Student: The target is an ankyrin repeat domain-containing protein from Pedobacter: MKTIITFGLLFISSLSFAQQLNDKIKDAFKTDDADALLTEVKAQKANINDCFDNEGVSYNLLSISIKLNRPNIFNALLTAKADLNKICSGKTPLMYSAKYGELNFAKALLKAGADATIKNSEGQTALDYAVKYKKSEIQTLLTAIK

The starting design is a 63-residue minibinder: LLEWAALFGFDEDDVRLLMLIMGTTDPAILRREIRRIRRRRRASEGATEEEIEEEEEEEERAA

Where do they meet?

Tutor: Mainly along the binder's second and third helices. The second covers a largely nonpolar target patch around Phe29, Tyr59, Ile64 and Leu68, bordered by lysines. The third runs past target Asn69, Arg70 and Glu102. All structures and binding effects here are computed estimates that only experiments could confirm.

Student: Would putting valine in place of binder Leu18, phenylalanine in place of Leu20 and lysine in place of Ile21 disrupt binding?

Tutor: Yes, predicted binding is severely disrupted, and no reliable bound arrangement emerges. Leu18 and Ile21 both rest on target Leu68 in the starting design. Shortening one and charging the other probably spoils that nonpolar fit, though Phe20 may contribute.

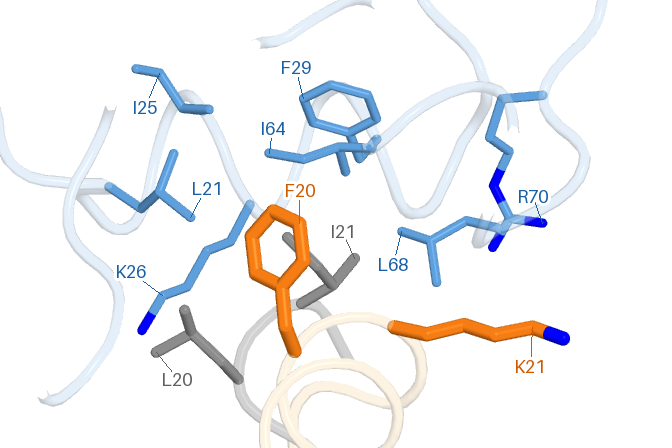
Binder Lys21 and Phe20 near target Lys26, Phe29 and Leu68, with old side chains gray, new ones orange and target residues blue. Throughout, dashed lines are the polar contacts of just the one model drawn; the description keeps to bonds found in a majority of the models.

Student: What do tyrosine in place of Glu33 and leucine in place of Ile37 do, on the third helix?

Tutor: They weaken predicted binding. Leu37 keeps isoleucine's contacts, but Tyr33 trades a salt bridge with target Arg70 for a hydrogen bond to target Leu68's backbone, plausibly a poor exchange. Binder Leu18 and Met22 also lose their packing.

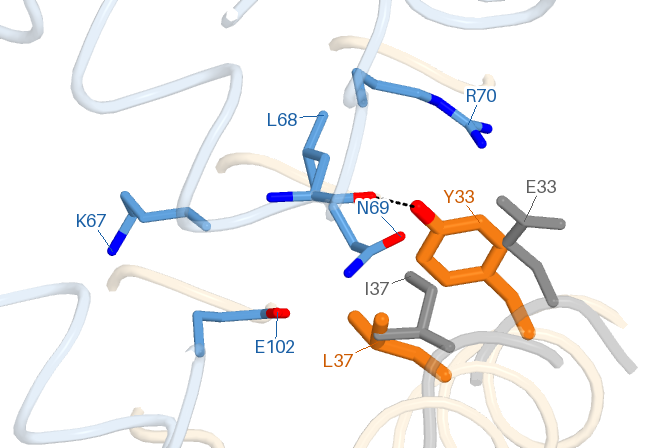
Binder Leu37 and Tyr33 near target Leu68, Asn69 and Arg70.

Student: Do asparagine in place of Leu20 and valine in place of Glu45 make it bind better?

Tutor: Yes, predicted binding goes up, and this becomes the working design. Leu20 merely leans on target Lys26 and Asn54, whereas asparagine's amide hydrogen-bonds to both. Val45 packs against target Leu103 and Glu137, replacing an acid that hardly makes contact. Either edit could be responsible.

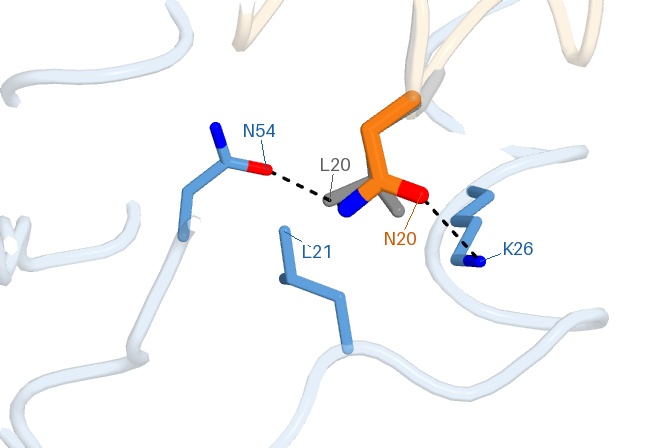
Asparagine in place of binder Leu20, near target Lys26 and Asn54.

Student: How do serine in place of Leu17 and glutamines in place of Arg41 and Ser44 alter recognition?

Tutor: Predicted recognition worsens sharply. Serine is too small to fill Leu17's place among target Tyr59, Ile64, Lys67 and Leu68. Gln41 loses arginine's salt bridge to target Glu102 and its bonds to the target backbone. Gln44's new hydrogen bonds apparently cannot compensate.

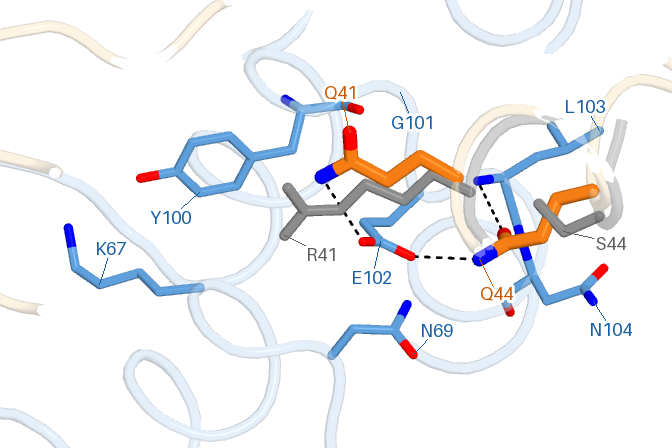
Binder Gln41 and Gln44 near target Glu102, Leu103 and Asn104.

Student: Do lysine in place of Arg16, tyrosine in place of Arg38 and isoleucine in place of Glu56 improve complementarity?

Tutor: Yes, modelled binding improves, and all three join the working design. The contacts don't explain why: Lys16 still touches target Glu55 but loses the salt bridge, and the other two have no lasting contact with the target.

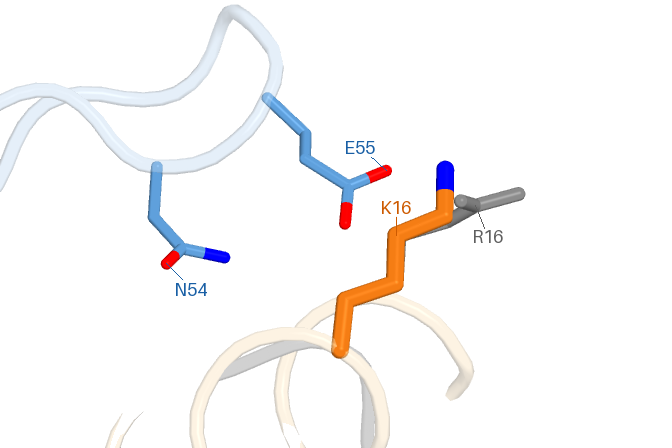
Lysine in place of binder Arg16, near target Asn54 and Glu55.

Student: Would tyrosine in place of Trp4, alanine in place of Lys16 and leucine in place of Met22 disrupt binding?

Tutor: No, predicted binding looks undisturbed, and the working design stays as it is. Position 4 is off the interface, while Ala16 and Leu22 only graze target Glu55 and Lys30, respectively. Those contacts seem dispensable.

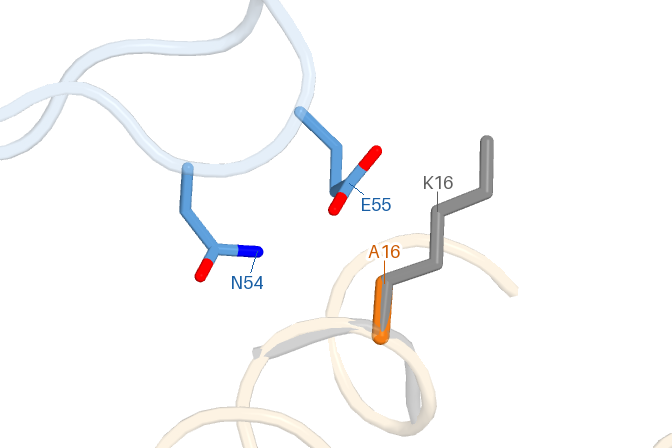
Alanine in place of binder Lys16, near target Asn54 and Glu55.

Student: What do arginine in place of Asp11, leucine in place of Asp13 and glycine in place of Arg36 do?

Tutor: They weaken predicted binding. In the binder's loop, Arg11 turns a salt bridge with target Lys99 into a meeting of positive charges. Leu13 gains packing on target Val57 and Gly36 removes a like charge near target Arg70, but glycine can also destabilize a helix.

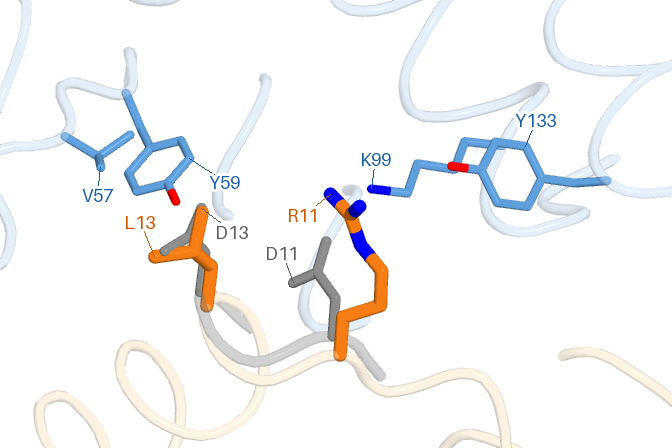
Binder Arg11 and Leu13 near target Val57, Tyr59 and Lys99.

Student: Do tyrosine in place of Asp14, valine in place of Ile21 and histidine in place of Val45 make it bind better?

Tutor: No, it is predicted to bind far worse. Tyr14 gives up the salt bridge to target Lys67 and the hydrogen bond to target Tyr100, and the shorter Val21 no longer reaches target Lys26. Those losses seem to outweigh new hydrogen bonds from Tyr14 and His45.

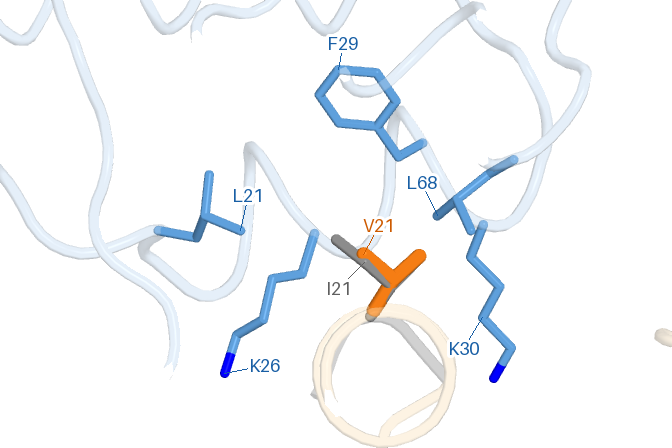
Valine in place of binder Ile21, near target Lys26, Phe29, Lys30 and Leu68.

Student: How do valine in place of Asn20, histidine in place of Arg40 and threonine in place of Ser44 alter recognition?

Tutor: Modelled recognition worsens. Valine's side chain cannot make asparagine's hydrogen bonds to target Lys26 and Asn54, a likely cost. His40 still bonds to target Asn69 but loses target Pro71, while Thr44 adds packing on target Asn104.

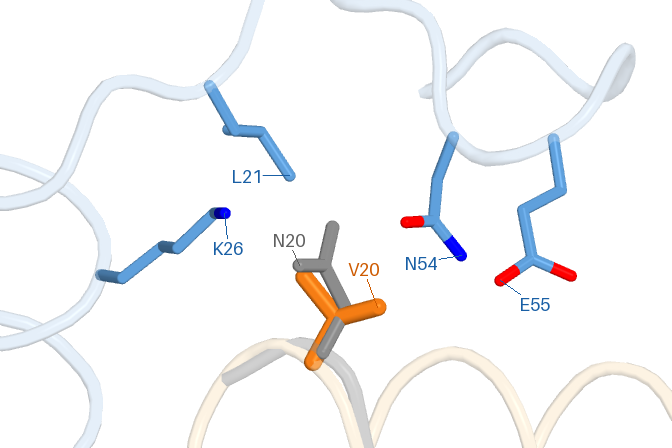
Valine in place of binder Asn20, near target Lys26 and Asn54.

Student: Do glutamate in place of Lys16, valine in place of Ile21 and aspartate in place of Arg41 improve complementarity?

Tutor: No, predicted binding worsens greatly. Glu16 sits by target Glu55 and Asp41 by target Glu102, so both probably meet repulsion. Arginine's backbone bonds disappear, and Val21 again falls short of target Lys26.

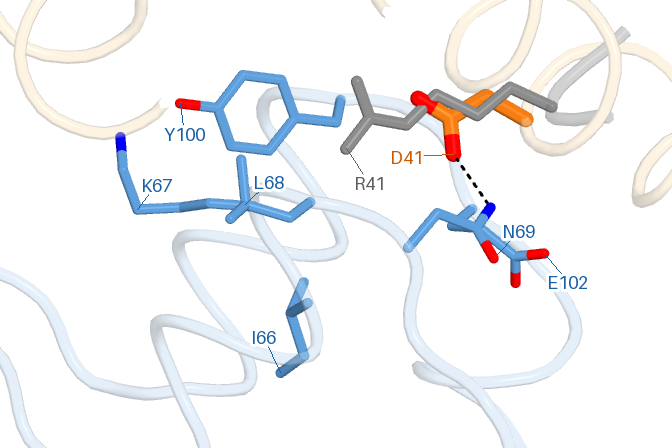
Aspartate in place of binder Arg41, near target Lys67, Asn69 and Glu102.

Student: Would arginine in place of Lys16, phenylalanine in place of Asn20 and glutamine in place of Val45 disrupt binding?

Tutor: Yes, predicted binding suffers, although Arg16 restores the salt bridge to target Glu55. Phe20 replaces hydrogen bonds with packing, and Gln45 leaves target Leu103 while bonding to target Gly101's backbone. Both undo contacts from an earlier gain.

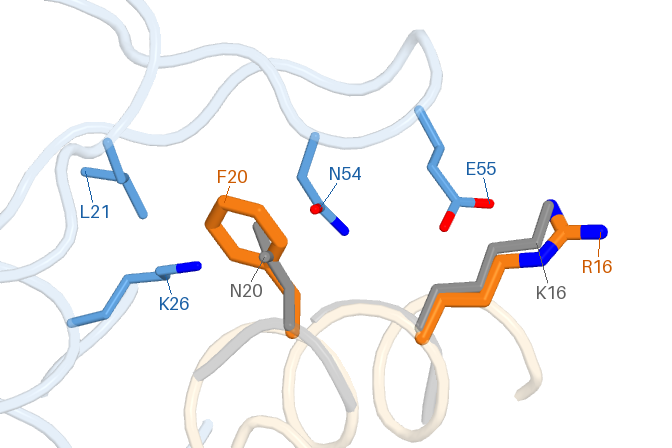
Binder Phe20 and Arg16 near target Leu21, Lys26, Asn54 and Glu55.

Student: What do leucine in place of Met22, alanine in place of Ile52 and asparagine in place of Glu59 do?

Tutor: They strengthen predicted binding and enter the working design. The cause is unclear. Leu22 lies against target Lys30 as methionine does, and it also appears in the earlier neutral variant. The other two, on the fourth helix, make no persistent target contact.

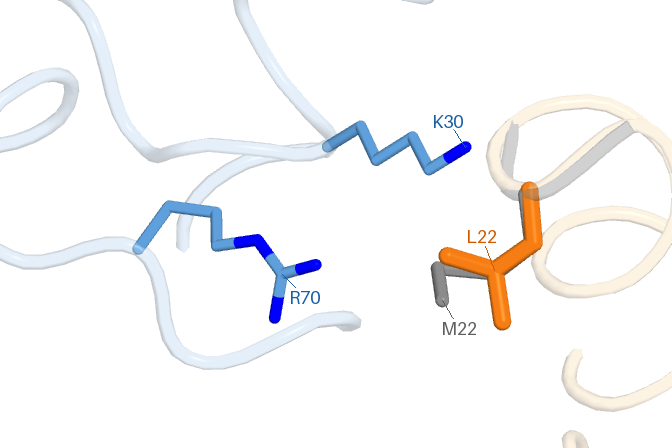
Leucine in place of binder Met22, near target Lys30 and Arg70.

Student: Do tyrosine in place of Asp14, tryptophan in place of Leu22 and serine in place of Arg41 make it bind better?

Tutor: No, computed binding drops steeply. Trp22 keeps its contact with target Lys30, but the salt bridges to target Lys67 and Glu102 both vanish. Binder Leu17, Leu18 and Ile21 all lose target Leu68, suggesting that the helix shifts.

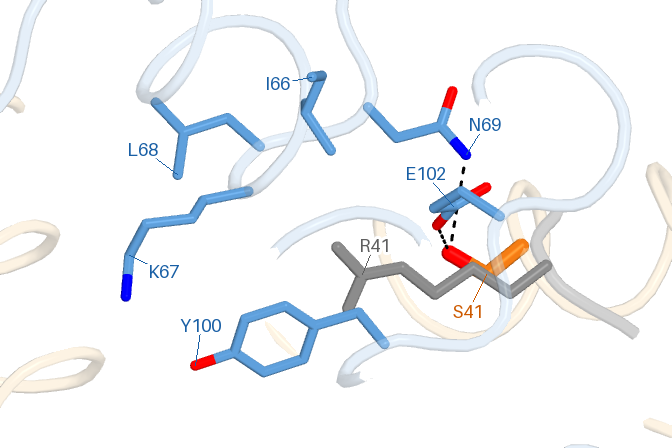
Serine in place of binder Arg41, near target Lys67, Asn69 and Glu102.

Student: How do leucine in place of Phe10, histidine in place of Asn20 and aspartate in place of Ser44 alter recognition?

Tutor: Predicted recognition worsens. Leu10 loses only a marginal contact, and Asp44 gains hydrogen bonds at target Leu103 and Asn104. His20, though polar, packs against target Lys26 and Asn54 without hydrogen-bonding, so asparagine's size and geometry may matter.

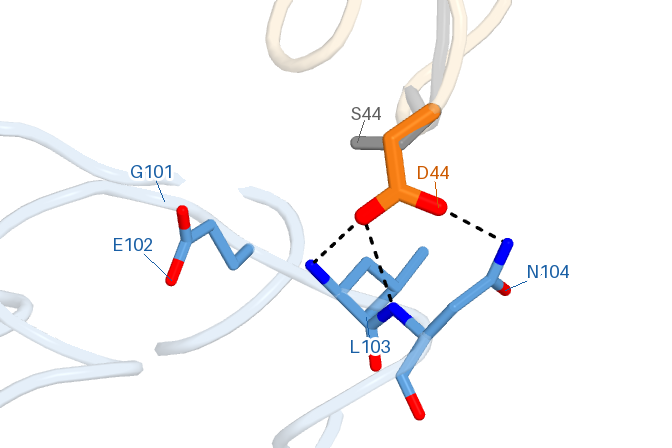
Aspartate in place of binder Ser44, near target Glu102, Leu103 and Asn104.

Student: Do glutamate in place of Gly9, asparagine in place of Asp13 and lysine in place of Leu17 improve complementarity?

Tutor: No, modelled binding is much worse. Glu9 gains a salt bridge to target Lys135, and Asn13 loses little. But Lys17 keeps only target Tyr59 from leucine's cluster, probably because a charge suits that largely nonpolar spot poorly.

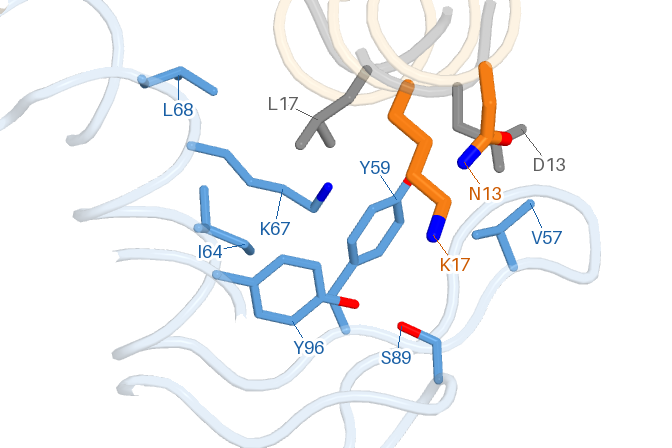
Binder Lys17 and Asn13 near target Tyr59, Ile64, Lys67 and Leu68.

Student: Would glutamine in place of Asp11 and glutamate in place of Asp14 disrupt binding?

Tutor: Yes, predicted binding falls sharply. Gln11 loses the salt bridge to target Lys99, yet Glu14 picks it up and keeps aspartate's partners. Binder Arg41 loses its bond to target Ile66's backbone, but the contacts don't readily explain so large a drop.

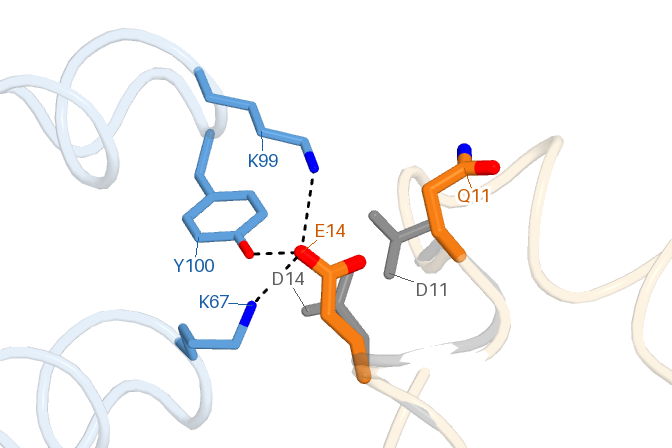
Binder Glu14 and Gln11 near target Lys67, Lys99 and Tyr100.

Student: What do asparagine in place of Asp13, alanine in place of Leu17 and aspartate in place of Arg41 do?

Tutor: They greatly weaken predicted binding. Asn13 stays peripheral, but Ala17 retains only target Lys67, and Asp41 again faces target Glu102's negative charge. Binder Ile21 also loses target Phe29 and Lys30, suggesting a wider loosening.

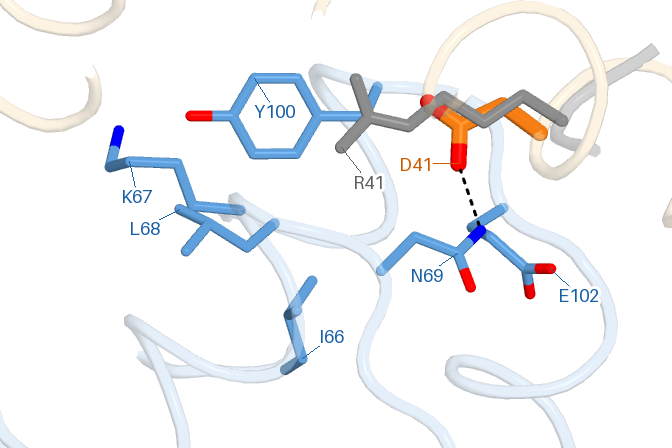
Aspartate in place of binder Arg41, near target Asn69, Tyr100 and Glu102.

Student: Which design comes out best?

Tutor: The working design, carrying Lys16, Asn20, Leu22, Tyr38, Val45, Ala52, Ile56 and Asn59. It is predicted to bind far better than the start, with a confidently modelled interface: LLEWAALFGFDEDDVKLLMNILGTTDPAILRREIRRIYRRRRASVGATEEEAEEEIEENERAA

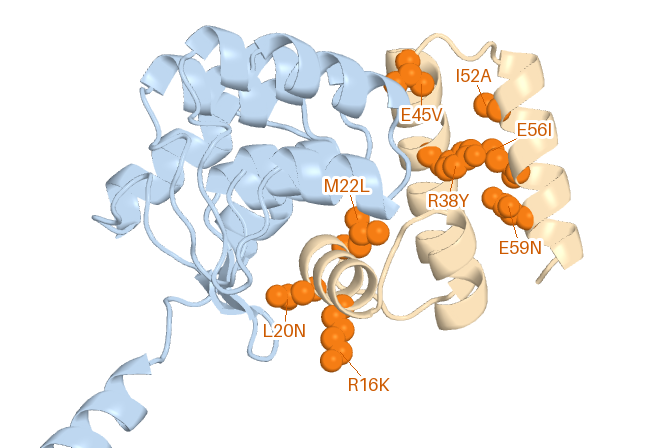
The final complex, with the target pale blue, the binder pale orange and side chains that differ from the start as orange spheres.

Student: So what does this target want from a binder?

Tutor: The predictions favor a nonpolar center, with binder Leu17, Leu18 and Ile21 gathered around target Leu68. Around it they favor matched charges: binder Asp11 with target Lys99, Asp14 with target Lys67, Glu33 with target Arg70, and Arg41 with target Glu102, where arginine also reaches the target backbone. At the edges, they favor asparagine at binder position 20 for hydrogen bonds and valine at 45 for packing.

They disfavor shrinking or charging binder residues 17 and 21, replacing Asp14 even with glutamate, shortening Arg41, and pairing like charges at 11 or 41. Extra contacts at position 44 never rescue a variant. Because every variant combines edits, each single-residue preference remains an inference.